The target is a polymerase beta nucleotidyltransferase domain-containing protein from Thermofilum sp., possibly a single domain of it. Its site spans helices, strands and loops, mixing aromatic and aliphatic side chains with charged ones. The binder is a nanobody (VHH).

Target sequence: MDREILKIIRNSILDVAERYNIEIDRIILFGSRARGDHREDSDWDILIIVRDFYGKRVLDDFWLDVKRKLVGEGIISEILVVDREKYERYRHLTGFVYYWAEKEGILVT

Starting nanobody: QVQLVESGGGLVQAGGSLRLSCAASGSISRFYAMGWYRQAPGKQRELVAAIMLGDRKDYADSVKGRFTLSRDNAKNTVYLQMNSLKPEDTAVYYCNVQRHGDYWGQGTQVTVSS

Modelled complex:
């Protein structure tokens, strides 16, 4: 059902990452759409784990361009970007999105 | 960028109360998560309380029933009401927020004397 939208999300993120020379570690759908308790108009909550820290400015620009590309596809999204080291450091804290993404998320790639 | 200012810490006798505040430089209604963590000397930083989108609240077992997390969107502030304080609550308390990245405050000391 939502597989076609997830494919669009995945391809959009990978296309932008290629332009930034960013290696994607994982893309995780989380939140209500991953739990299955969403409304039709719920946001697509997406965690993008990039392999390295590419600098805050680069990652902010990457975030913005991903956001823009998904809006262009008609996908209302909330996107978090984190490098793998930071994700691993904090993923055990239940107050972080990283914990819930790991526990309840759906791997998109 | 998100800037966070914690306040409200201090020295208090066991059984007393404190209210911590974390004021954010932007609207907190758009944060994925806001929460309080604490770190005592020689211990790892641990969750105290967090609020997620959808107003889901999560509390450490050790503080349930004593601490209450709330937010005031008009003031861009998250509060932690700490009642029935115990010496084991002594720690530096940090605010953390997540939006498109994560941000930590500088920390505020809470000391509970017996």

Every structure and every effect on binding here is computed, and none has been tested by experiment. Residues are numbered sequentially along each chain, not by an antibody scheme, and belong to the binder unless marked as the target's.

At the start, Tyr32 in CDR1 lies against target Glu78 and Leu80, and CDR2 reaches target Thr94 and Trp100. CDR3 and the framework residues Tyr37 and Trp104 gather around target Phe96. Each round modifies the working design, the best so far, and is compared with it.

## Round 1: three neighbors in CDR3

Gln98Phe, Arg99Val and His100Met, applied to this binder, yield a looser predicted binder and are dropped. Gln98 had hydrogen-bonded to the backbone of target Val97, His100 had rested on target Trp63, and Arg99 had made only glancing contact. The variant has no reliable pose, but nonpolar replacements may fail to satisfy polar groups on this surface.

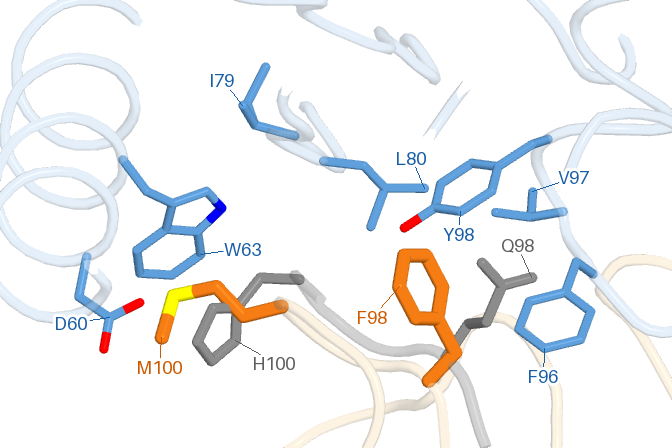
Gln98Phe and His100Met near target Trp63, Phe96 and Val97, with old side chains gray, new ones orange and target residues blue. In every panel, a dashed line is a polar contact in that particular model; the text follows the consensus of the predictions, so the two can differ.

## Round 2: position 32

The mutant is Tyr32Leu; predicted binding is enhanced, and it becomes the working design. Tyrosine had touched target Phe30, Asp45, Glu78, Leu80 and Val97, hydrogen-bonding to the target's Asp45 and Glu78 backbone. Leucine keeps only the packing against target Glu78 and Leu80, while Gln98 now reaches target Leu80. These contacts do not readily explain the gain.

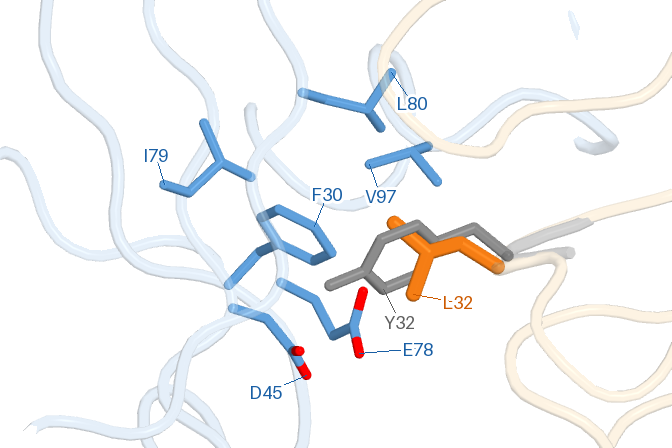
Tyr32Leu among target Phe30, Asp45, Glu78 and Leu80.

## Round 3: across the three loops

Here Leu32Val, Ala50Gly, Asn96Arg and Tyr103Trp lower predicted binding sharply and are discarded. No trustworthy pose emerges. Valine shortens the side chain that met target Glu78 and Leu80, and arginine puts a long, charged group where Asn96 met target Phe96. Either could hurt, whereas Ala50 and Tyr103 had only grazed the target.

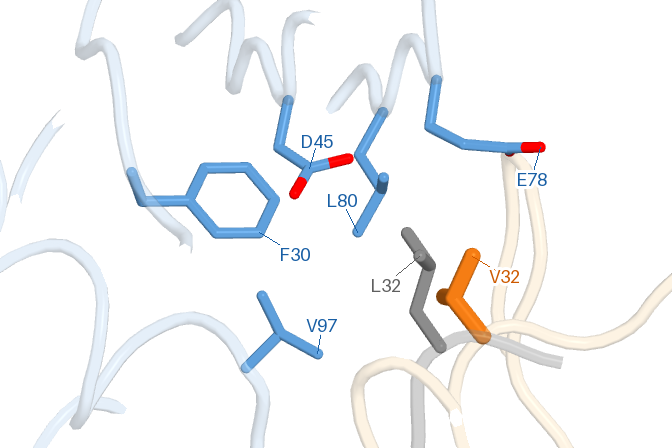
Leu32Val near target Glu78, Leu80 and Val97.

## Round 4: position 103

Once Tyr103His is introduced, the binder is predicted to bind about as before, so tyrosine stays. This CDR3 tyrosine only brushes target Lys56, and histidine makes no lasting contact, so there is probably little to lose.

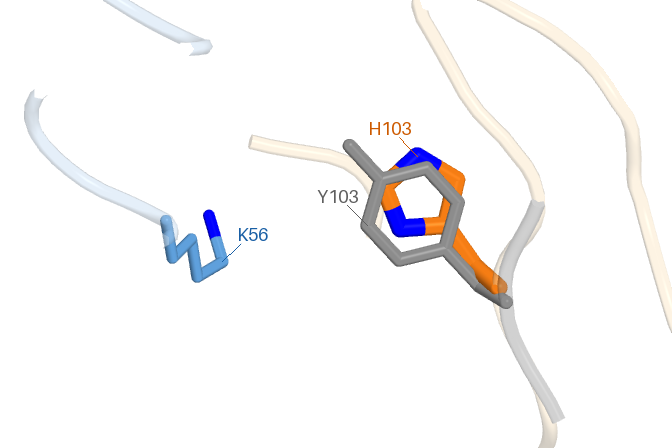
Tyr103His beside target Lys56.

## Round 5: positions 58 and 101

Engineered into the working design, Asp58Asn and Gly101Leu tighten predicted binding, and both are kept. In CDR2, Asn58 retains the hydrogen bond to target Thr94 and also bonds to its backbone; an amide, unlike a carboxylate, can donate as well as accept. In CDR3, where glycine scarcely reached the target, leucine settles against target Lys56, Leu59 and Val81, plausibly burying nonpolar surface. His100 also gains a hydrogen bond to target Asp60. Neither substitution can be credited alone.

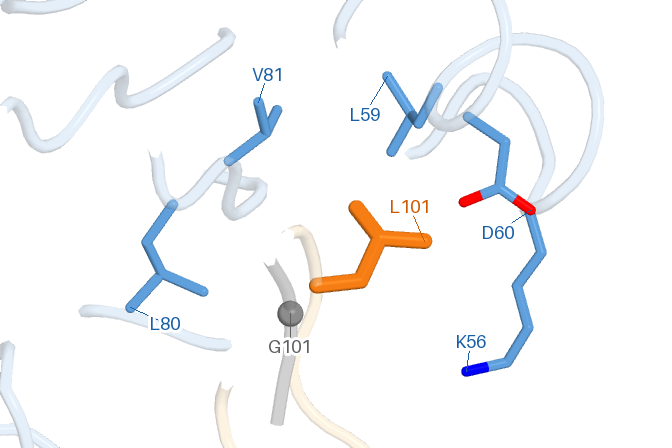
Gly101Leu with target Lys56, Leu59 and Val81.

## Round 6: positions 29, 52, 100 and 103

With Ser29Glu, Met52Leu, His100Thr and Tyr103Trp, the binder is predicted to hold the target far less firmly, and none is retained. Position 29 stays off the interface, Leu52 extends its packing from target Trp100 to target Gly95, Phe96 and Val97, and Trp103 meets target Lys56. Thr100 preserves histidine's hydrogen bonds but no longer packs against target Asp60, and Asn58 loses a bond to target Thr94. These modest losses do not explain so large a drop.

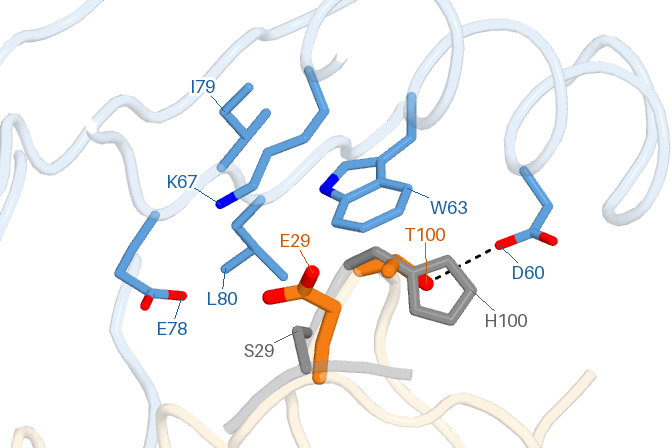
His100Thr and Ser29Glu with target Asp60, Trp63, Lys67 and Glu78.

## Round 7: position 96

Asn96Trp, applied to the working design, yields a far looser predicted binder, so asparagine stays. This CDR3 residue sits against target Phe96, as do Tyr37 and Trp104. The variant cannot be placed reliably, but the likely reading is that an indole is too bulky for this space, even beside an aromatic partner.

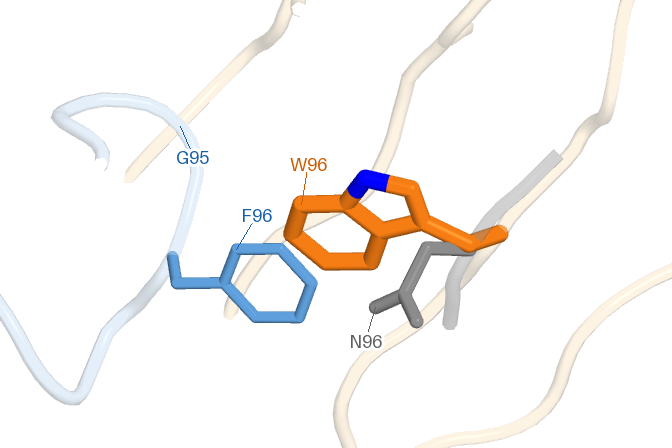
Asn96Trp beside target Gly95 and Phe96.

## Round 8: one substitution per loop

The mutant carries Leu32Tyr, Arg56Trp and Arg99Gln; predicted binding is enhanced, and all three go forward. The restored Tyr32 hydrogen-bonds to target Glu78 and adds packing against target Val97. Trp56 meets target Trp100, where arginine had no lasting contact, while Gln99 remains marginal. Arg30 also moves against target Glu78. Since leucine fared better in round 2, tyrosine may either suit this new context or be carried by its companions.

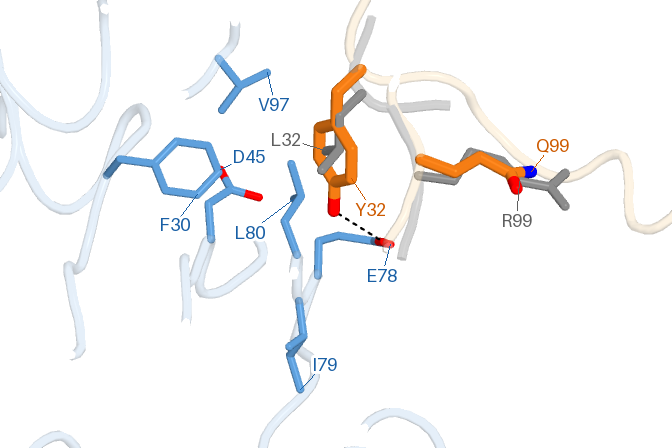
Leu32Tyr and Arg99Gln near target Glu78, Leu80 and Val97.

## Round 9: positions 33, 52 and 98

Here Ala33Ser, Met52Thr and Gln98Glu keep predicted binding about steady, and the working design stands. Glu98 trades hydrogen bonds to the backbone of target Gly95 and Val97 for a salt bridge with target Lys86 and a bond to target Tyr98. Ser33 takes up the target's Val97 backbone, and Thr52 touches target Gly95 and Phe96. The pose shifts, with Tyr32 and Tyr37 losing hydrogen bonds, so gains and losses appear to cancel.

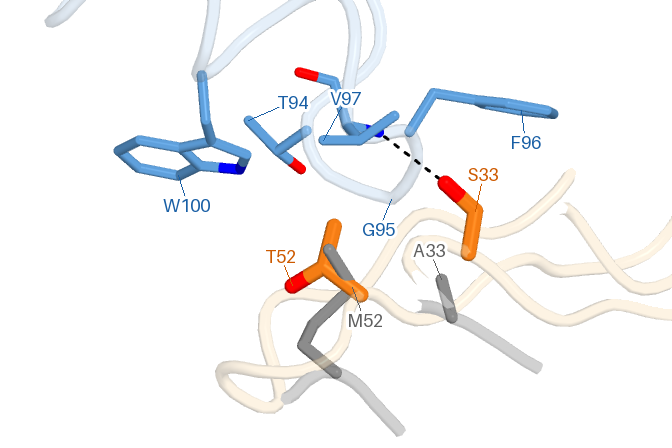
Met52Thr and Ala33Ser near target Gly95, Phe96 and Val97.

## Round 10: positions 33 and 52

Once Ala33Ser and Met52Thr are introduced by themselves, the binder is predicted to bind more loosely, and the variant is set aside. Ser33 bonds to the backbone of target Gly95, but Gln98 loses its bond there, Tyr37 loses its packing there, and the shorter Thr52 hardly reaches it. The comparison suggests that Gln98Glu offset this pair's cost in round 9.

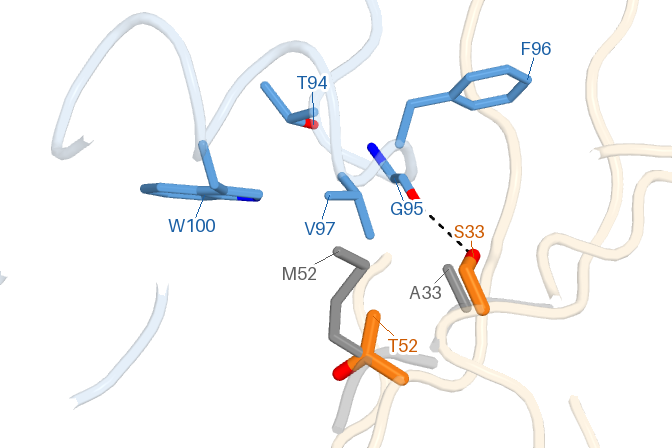
Met52Thr and Ala33Ser with target Thr94, Gly95 and Trp100.

## Round 11: CDR1 and CDR3

Engineered into the working design, Arg30Asp, Asn96Gln, Leu101Ala and Asp102Arg greatly loosen predicted binding and are rejected. Arg30 had formed a salt bridge with target Asp43, and Asp102 with target Lys86, so reversing these charges probably creates repulsion. Alanine also trims the side chain that met target Lys56 and Val81, and glutamine lengthens the one against target Phe96. With no dependable pose, these causes remain conjecture.

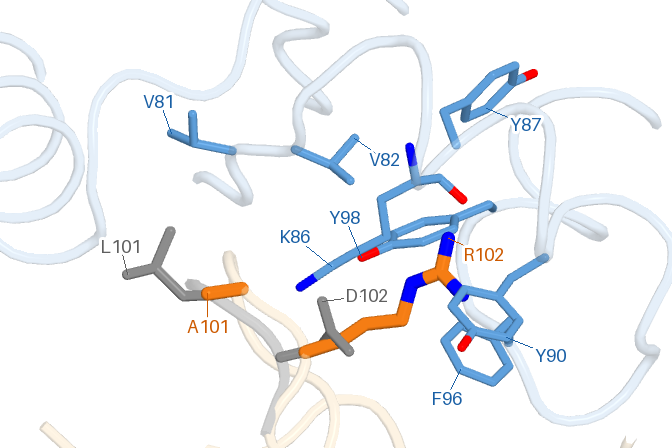
Asp102Arg and Leu101Ala, overlaid on the earlier design's pose, with target Val81, Lys86 and Tyr98.

## Round 12: CDR1 and CDR2

With Phe31Ile, Ala33Ser, Met52Thr and Lys57Thr, the binder is predicted to hold the target more firmly, and all four are kept. Ser33 and Thr52 both hydrogen-bond to the backbone of target Gly95, and Leu53 comes to rest on target Val97 and Trp100, although Tyr37 and Asn58 give up hydrogen bonds. Only Phe31Ile and Lys57Thr distinguish this variant from round 10, yet neither position contacts the target steadily, before or after. One or both presumably act indirectly, perhaps through loop shape.

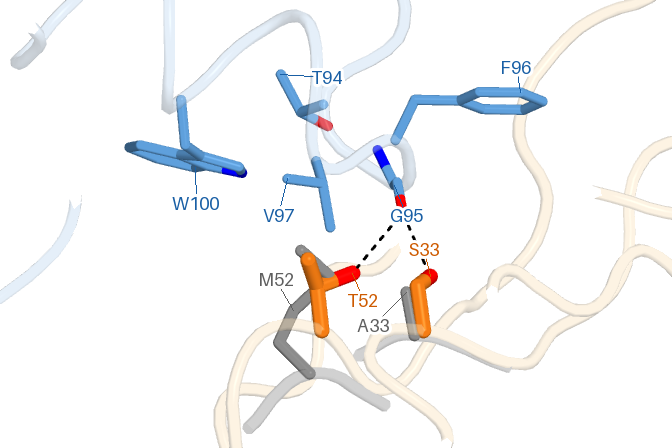
Met52Thr and Ala33Ser beside target Gly95, Val97 and Trp100.

## Round 13: positions 33, 52, 53 and 103

Ser33Tyr, Thr52Val, Leu53Val and Tyr103Asn, applied to this binder, yield a far looser predicted binder and are dropped. No reliable pose is found. Tyrosine may crowd target Gly95, and Val52 lacks threonine's hydroxyl for bonding there. The smaller Val53 could lose contact with target Val97 and Trp100, as could Asn103 with target Lys56.

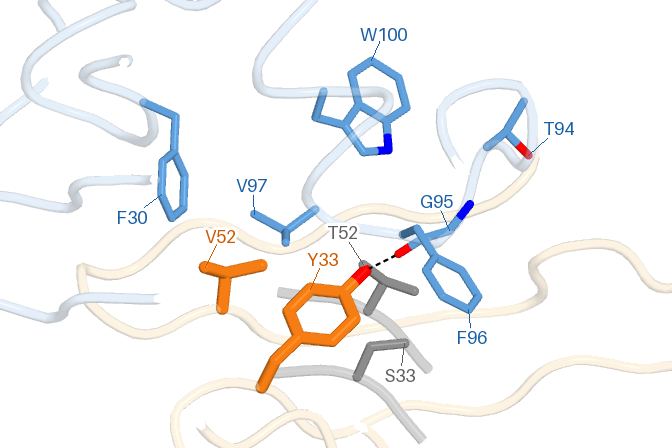
Ser33Tyr and Thr52Val near target Gly95, Phe96 and Val97.

## Round 14: positions 50, 101 and 102

The mutant carries Ala50Val, Leu101Tyr and Asp102Pro; predicted binding is greatly diminished, and the working design is unchanged. Position 50 remains marginal, while Tyr101 reaches target Phe53 and hydrogen-bonds to target Lys86. Proline has neither a charge nor a backbone NH, and it forfeits Asp102's salt bridge with target Lys86 and bonds to target Lys56 and Tyr98. Ser33 and Thr52 also lose their bonds to target Gly95. These losses seem to outweigh the new contacts.

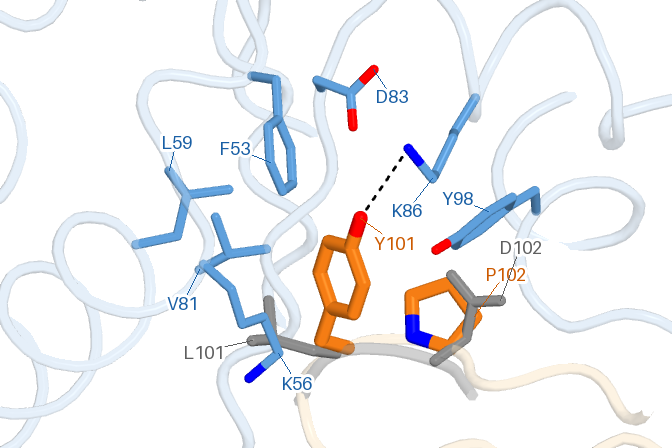
Leu101Tyr and Asp102Pro among target Phe53, Lys56, Lys86 and Tyr98.

## Round 15: positions 52, 53 and 98

Here Thr52Ser, Leu53Arg and Gln98Glu lower predicted binding and are not kept. Ser52 gains hydrogen bonds to target Thr94 and Trp100, and Glu98 again pairs with target Lys86 at the expense of target Phe96 and Val97. Arg53 makes no lasting contact where leucine had covered target Val97 and Trp100, and CDR1 loses interactions with target Glu78. The new polar contacts may not repay the lost packing.

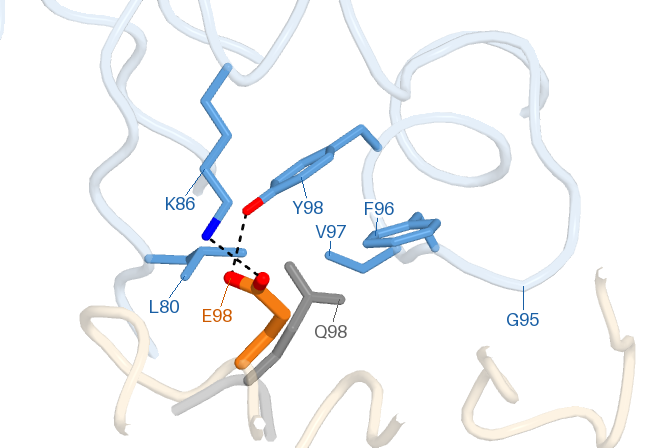
Gln98Glu with target Lys86, Phe96, Val97 and Tyr98.

## Round 16: positions 30, 53 and 103

Once Arg30Leu, Leu53Glu and Tyr103Pro are introduced, the binder is predicted to bind far more loosely, and they are discarded. Without a dependable pose, the reasons are inferred. Leucine cannot replace Arg30's salt bridges with target Asp43 and Glu78, glutamate brings charge toward target Val97 and Trp100, and proline may distort CDR3 near target Lys56.

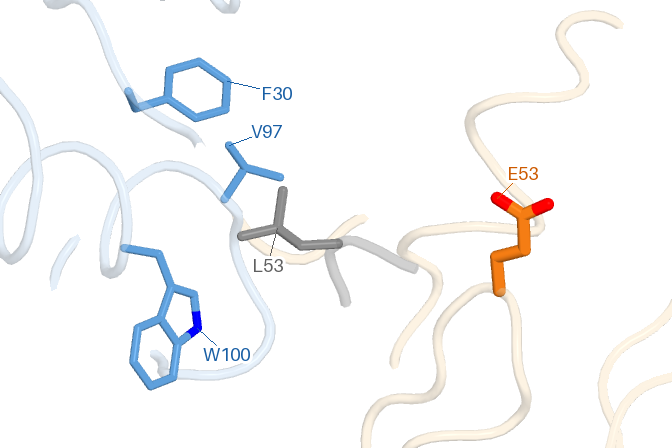
Leu53Glu, overlaid on the earlier design's pose, with target Phe30, Val97 and Trp100.

## Round 17: positions 100 and 102

Engineered into the working design, His100Pro and Asp102Ser greatly loosen predicted binding, and neither is retained. The variant cannot be placed with confidence. His100 had paired backbone to backbone with target Val81, bonded to target Asp60 and rested on target Trp63, an arrangement proline probably disrupts. Neutral serine cannot reproduce Asp102's salt bridge with target Lys86.

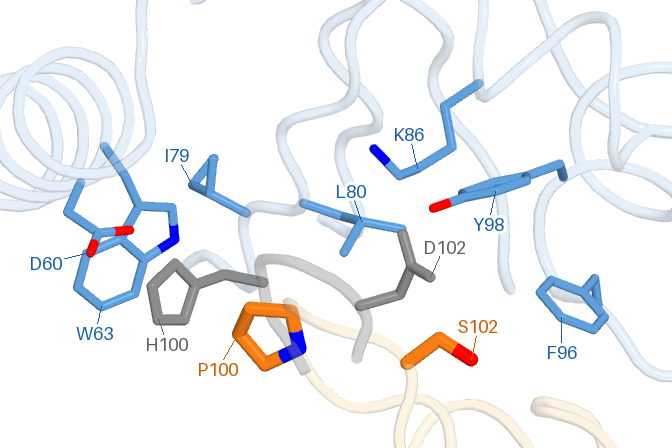
His100Pro and Asp102Ser with target Asp60, Trp63, Lys86 and Tyr98.

## What the predictions favor

The best design is that of round 12, predicted to bind far better than the start, with a confidently modeled interface. It carries Phe31Ile, Ala33Ser, Met52Thr, Arg56Trp, Lys57Thr, Asp58Asn and Gly101Leu.

Final nanobody: QVQLVESGGGLVQAGGSLRLSCAASGSISRIYSMGWYRQAPGKQRELVAAITLGDWTNYADSVKGRFTLSRDNAKNTVYLQMNSLKPEDTAVYYCNVQQHLDYWGQGTQVTVSS

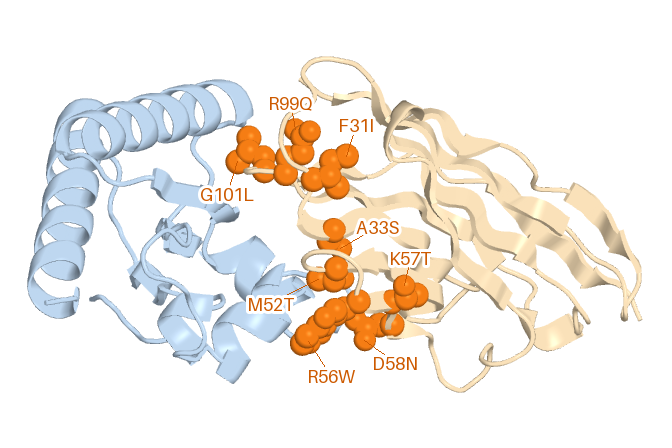
The whole final complex, with the target pale blue, the binder pale orange and side chains that differ from the start as orange spheres.

Most substitutions came in groups, so preferences at single positions are largely inferred. Along the target loop from Thr94 to Phe96, the predictions favor compact polar side chains that bond to backbone: Asn58, and Ser33 and Thr52 when accompanied by Ile31 and Thr57. Target Phe96 is best surrounded by aromatic Tyr37 and Trp104 and the amides Asn96 and Gln98.

Nonpolar patches suit leucine, at 53 against target Val97 and Trp100 and at 101 against target Leu59 and Val81. Position 32 accepts tyrosine or leucine against target Glu78 and Leu80. The favored charges are complementary, with Arg30 facing target Asp43 and Glu78 and Asp102 facing target Lys86, while His100 pairs with the backbone of target Val81.

The predictions argue most directly against tryptophan at 96. They also disfavor combinations that put bulk at 33, charge at 53 or proline in the contacting stretch of CDR3, or that remove or reverse the charges at 30 and 102.